The starting design was a 63-residue minibinder whose three helices lay against a helical surface of the target, an HPt domain-containing protein from Rhodospirillum rubrum.

Target sequence: MGSRQETVADGDGVIEAVSARLADEYLRGAADDLVVMAAILHEMEADPDRHDVLLPEIFRLSHDIKGQGGSFGYDLMSRIGNNLCRYLEILEVPLSAGQLARLSLYLETMRAVLGNRLRGDGGTRGAHLLAELALTTPSAA

Starting binder: MSELEKYGEKLLKKYPTRNLIRIIRKALKRYREAEEGNSPEDKKVFENLEKLLEIMQEDEDRR

On the binder's first helix, Leu4 and Tyr7 covered target Ile15. Its second helix set Leu20, Ile23 and Ile24 against the patch formed by target Leu22 and Phe72, and binder Arg30 made a salt bridge with target Glu25. The third helix ran along target Val14, Ala17, Val18 and Leu22, while Tyr15, in a binder loop, reached target Gly70 and Ser71. All structures and binding effects described here were computed, and however plausible, none was measured.

The first candidate, Glu3Asp, left predicted affinity about the same and was not kept. This first-helix residue only grazed target Ile15, and the shorter aspartate stayed just as peripheral, brushing target Gly11 and Ile15.

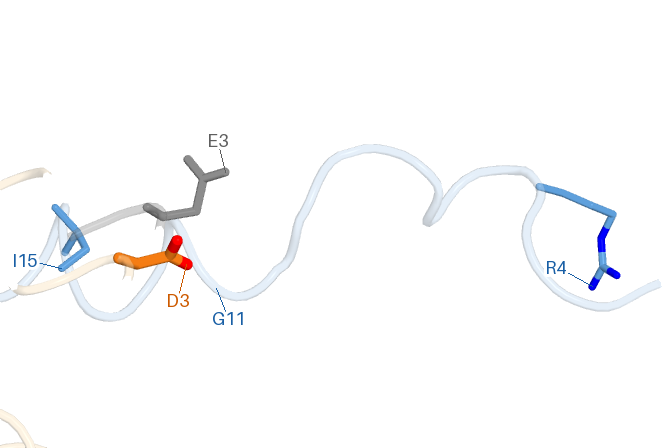
Glu3Asp is shown with the old side chain in gray, the new one in orange, and target Arg4, Gly11 and Ile15 in blue. The close-ups each come from a single predicted structure, whose polar contacts are dashed; only those that persist from model to model count as bonds in the text.

Ala27Ser performed on a par with the starting design in silico and was set aside. On the second helix, alanine had rested against target Glu25, whereas serine only skimmed it and its neighbors. Binder Tyr31 gained contact with target Arg21, perhaps compensating.

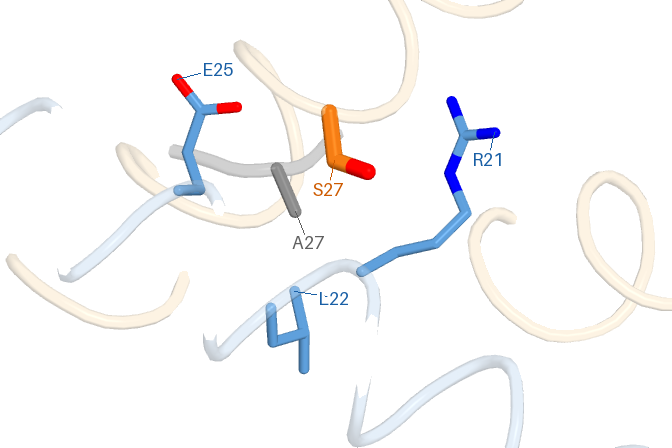
Ala27Ser appears beside target Arg21, Leu22 and Glu25.

With Tyr15Gln, the binder was predicted to bind far more tightly, and this became the running best. The loop tyrosine had hydrogen-bonded to the backbone of target Gly70. Glutamine instead bonded to the target's Gly67 backbone and to its Ser71, while lying against its Gln68. Elsewhere, binder Tyr7, Lys14 and Leu49 picked up target Leu22, Ser71 and Val18, respectively. The slimmer amide probably suited this polar patch and let the whole binder settle better.

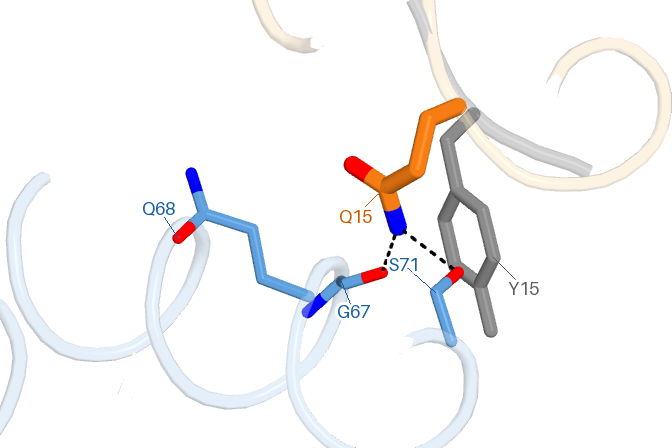
Tyr15Gln is shown with target Gly67, Gln68 and Ser71, the old binder laid onto the new pose.

Leu11Ile was expected to reduce affinity and was dropped. The first-helix leucine had lightly touched target Leu22 and Ser71, and isoleucine reached only the latter. Although binder Gln15 and Leu20 gained contact with target Phe72, the glutamine lost its backbone hydrogen bond to target Gly67, a likely source of the penalty.

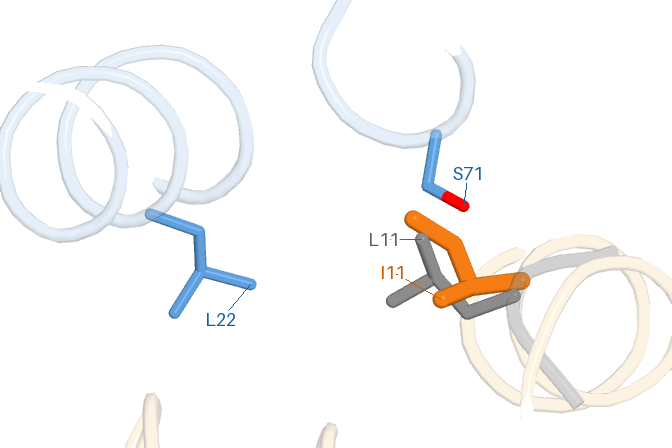
Leu11Ile is drawn with target Leu22 and Ser71.

Predicted affinity hardly moved with Glu41Gln, so the running best stood. On the third helix, glutamate had lain along target Glu6, Thr7 and Val8, while glutamine merely brushed target Ala17. Relief from the nearby negative charge may have offset the lost packing.

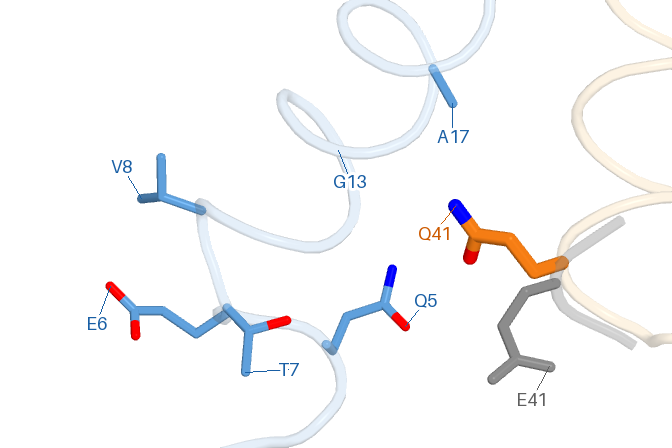
Glu41Gln is shown with target residues including Glu6, Thr7, Val8 and Ala17.

Lys26Ser was expected neither to help nor to hurt, and was not retained. On the second helix, serine turned a glancing contact with target Glu25 into a hydrogen bond. However, a positive charge near that acid was gone, as was the contact of binder Leu49 with target Val18, so the effects may have cancelled.

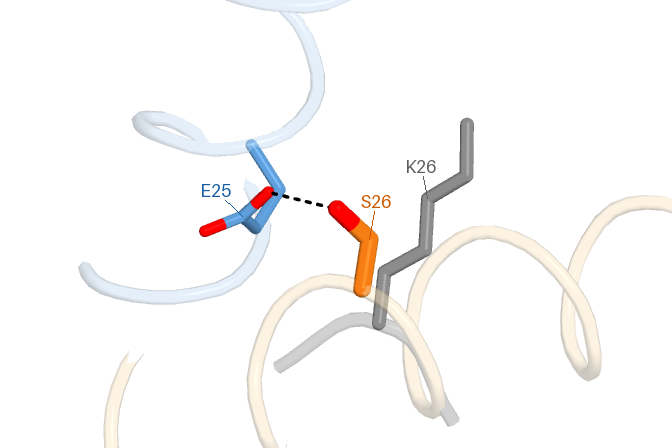
Lys26Ser appears next to target Glu25.

The Lys44Asn candidate underperformed in silico and was discarded. Lysine on the third helix had leaned on target Val14, which asparagine scarcely reached. The long aliphatic stem of lysine can cover a hydrophobic neighbor, and a short polar side chain was probably a poor replacement.

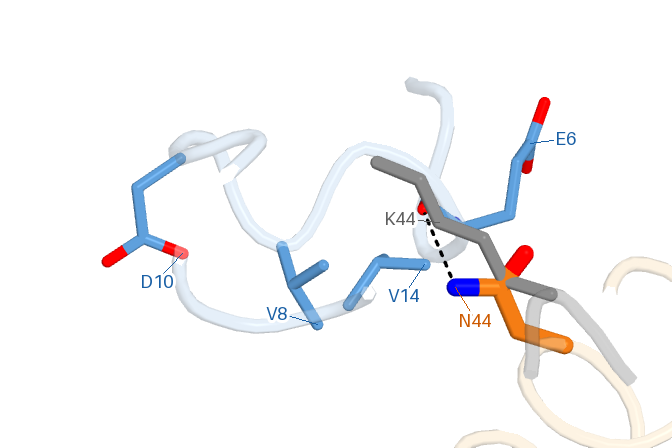
Lys44Asn is shown with target Glu6, Val8, Asp10 and Val14.

Tyr31Met was expected to enhance affinity and joined Gln15 in the running best. The second-helix tyrosine had by then only a marginal contact with target Arg21, whereas methionine settled against it. A flexible, nonpolar chain may follow the arginine's stem more easily than a rigid ring.

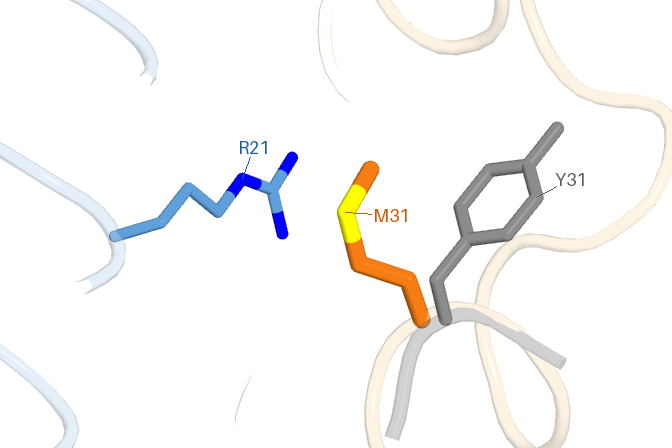
Tyr31Met is drawn beside target Arg21.

For Leu4Asp, predicted affinity was far lower, and leucine stayed. It had covered target Ile15 from the first helix. The candidate could not be placed reliably on the target, so its contacts were unknown, but putting a carboxylate against a hydrophobic side chain would presumably be costly.

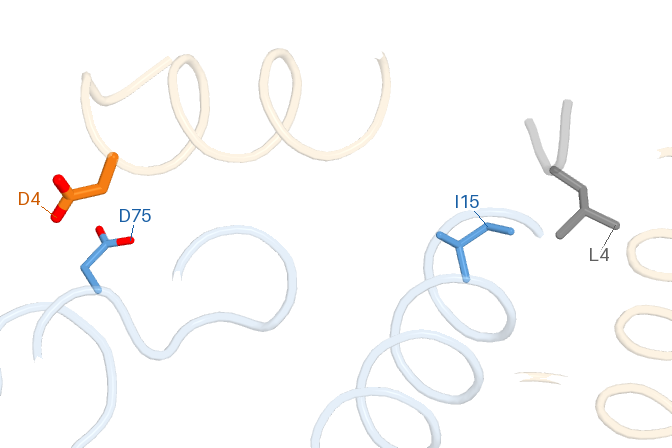
Leu4Asp is laid onto the earlier design's pose, with target Ile15 and Asp75 drawn.

Arg30Glu was predicted to bind much more weakly and was also rejected. The second-helix arginine had paired with target Glu25 while lying against the like-charged target Arg28. No dependable arrangement emerged for the glutamate version. The reversal probably turned attraction to target Glu25 into repulsion, which the neighboring target arginine could not make up for.

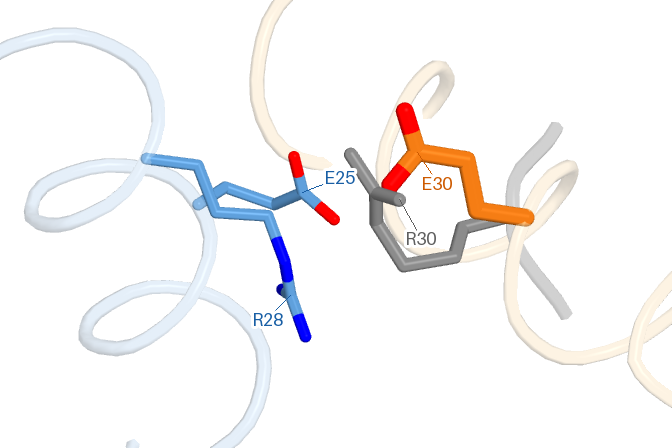
Arg30Glu is laid onto the earlier design's pose, near target Glu25 and Arg28.

Leu4Met + Asp42Asn roughly matched the running best in silico, and neither substitution was adopted. Methionine kept hold of target Ile15 and extended to target Val18, and binder Glu3 also closed on that isoleucine. On the third helix, asparagine gave up the aspartate's salt bridge to target Arg21. A gain may have balanced a loss, though the two could not be separated.

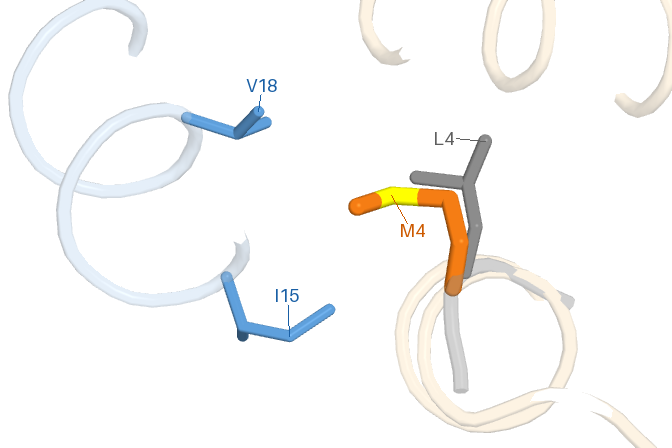
Leu4Met is shown with target Ile15 and Val18.

Lys44Arg made no real difference to predicted affinity, so lysine remained. Arginine lacked the salt bridge that lysine now made with target Asp10, though binder Glu36 gained one with target Arg21. Unlike asparagine, arginine still covered target Val14, suggesting that reach mattered more here than that particular ion pair.

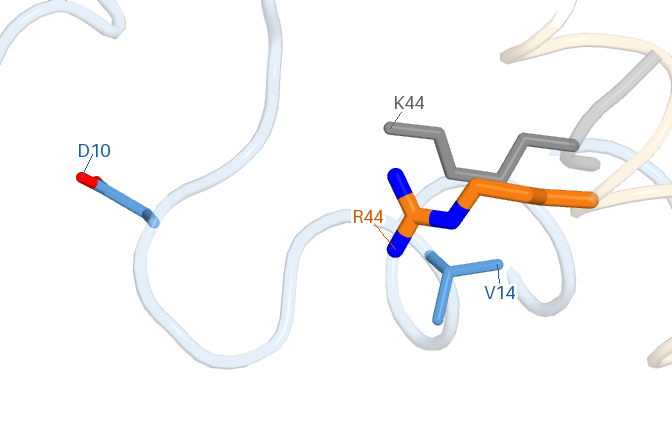
Lys44Arg appears with target Asp10 and Val14.

Lys14His was expected to hurt and was not carried forward. At the end of the first helix, lysine had grazed target Gly67 and Ser71. Histidine pressed more closely on the serine, and binder Tyr7 gained a hydrogen bond to target Ser19. But binder Gln15 lost both its bond to target Gly67 and its packing against target Ser71, as though the ring had crowded it out.

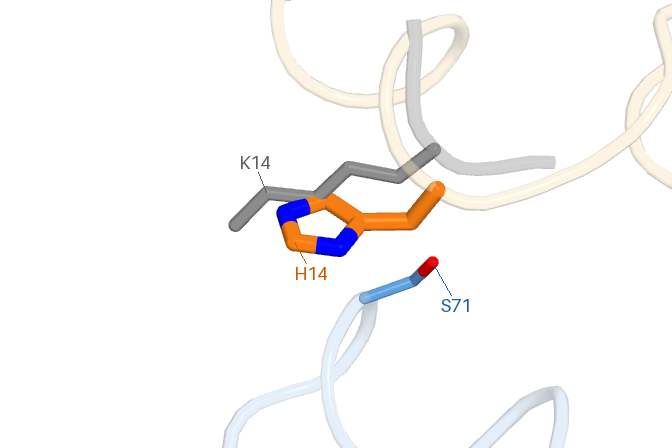
Lys14His is drawn next to target Ser71.

Gln15Glu + Ile24Leu underperformed by a wide margin in silico, leaving the running best unchanged. On the second helix, leucine met target Leu22 as isoleucine had. In the loop, glutamate kept the hydrogen bond to target Ser71 and added contact with target Phe72, but lost the bond to the target's Gly67 backbone. A carboxylate cannot donate to a backbone carbonyl and is costly to bury, making it the likelier culprit, although neither substitution was tested alone.

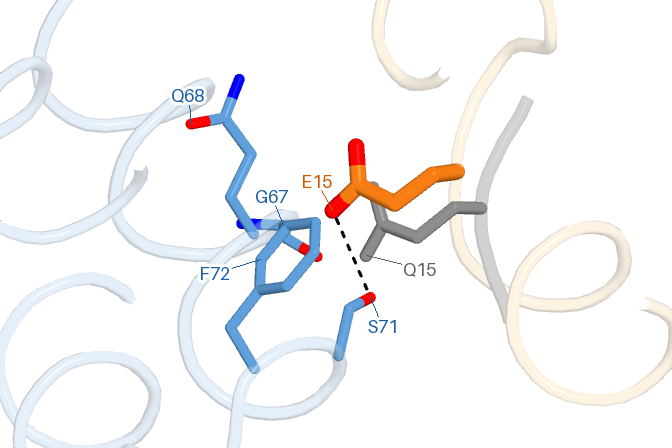
Gln15Glu is shown among target Gly67, Gln68, Ser71 and Phe72.

For Asn19Phe + Ile24Thr, predicted affinity was higher, and both second-helix substitutions entered the running best. Asparagine had only skirted target Gln68, while phenylalanine lay against it and target Phe72. Threonine largely withdrew from target Leu22, binder Ile23 gained contact with target Glu25, and binder Asp42 lost its salt bridge to target Arg21. The aromatic packing plausibly outweighed the losses, but the result belonged to the pair.

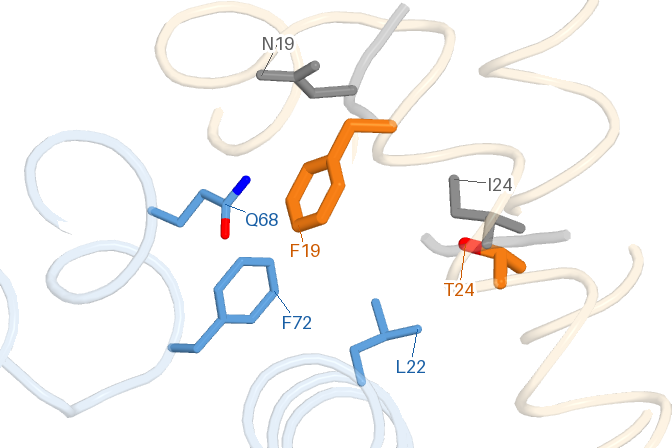
Asn19Phe + Ile24Thr is drawn with target Leu22, Gln68 and Phe72.

Leu20Val was predicted to bind about as tightly as the running best and was passed over. The second-helix leucine's contact with target Phe72 was already faint, and valine made no lasting contact with the target. Binder Leu11 moved against that ring, possibly filling in.

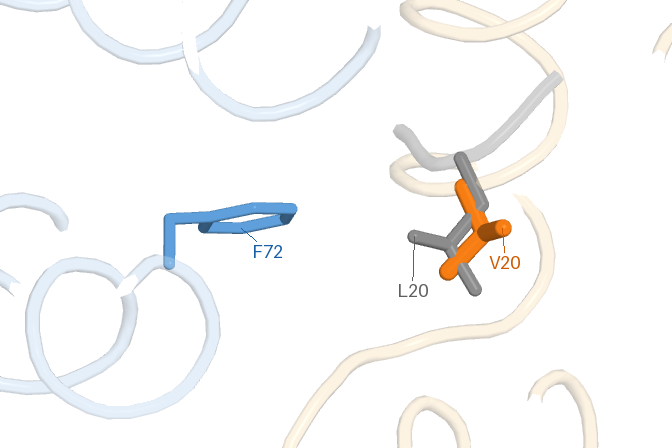
Leu20Val appears near target Phe72.

The best design overall carried Tyr15Gln + Asn19Phe + Ile24Thr + Tyr31Met. It was predicted to bind far more tightly than the starting design, with a confidently modelled interface.

Final binder: MSELEKYGEKLLKKQPTRFLIRITRKALKRMREAEEGNSPEDKKVFENLEKLLEIMQEDEDRR

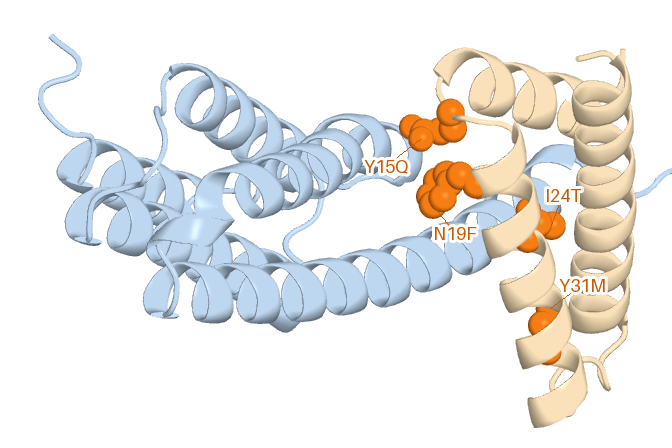
The whole final complex is shown with the target in pale blue, the binder in pale orange and the side chains that differ from the start as orange spheres.

Taken together, the predictions favored a hydrophobic face held by two polar anchors. One was binder Gln15, an amide able to hydrogen-bond to both the target's Gly67 backbone and its Ser71. The other was the positive charge of binder Arg30, opposite target Glu25. Binder Leu4, Tyr7, Ile23, Val45 and Leu49 supplied nonpolar cover for target Ile15, Val18, Leu22 and Phe72. The models also preferred a flexible methionine at binder position 31 against target Arg21, a long lysine or arginine at 44 over target Val14, and phenylalanine at 19 beside target Gln68 and Phe72, at least when paired with threonine at 24.

The single substitutions tried at binder positions 3, 20, 26, 27 and 41 mattered little. The predictions argued against acids at binder positions 4 and 30, and probably at 15, and against a short side chain at 44. They also disfavored changes near the loop, as at binder positions 11 and 14, that cost its glutamine the hydrogen bond to the target backbone.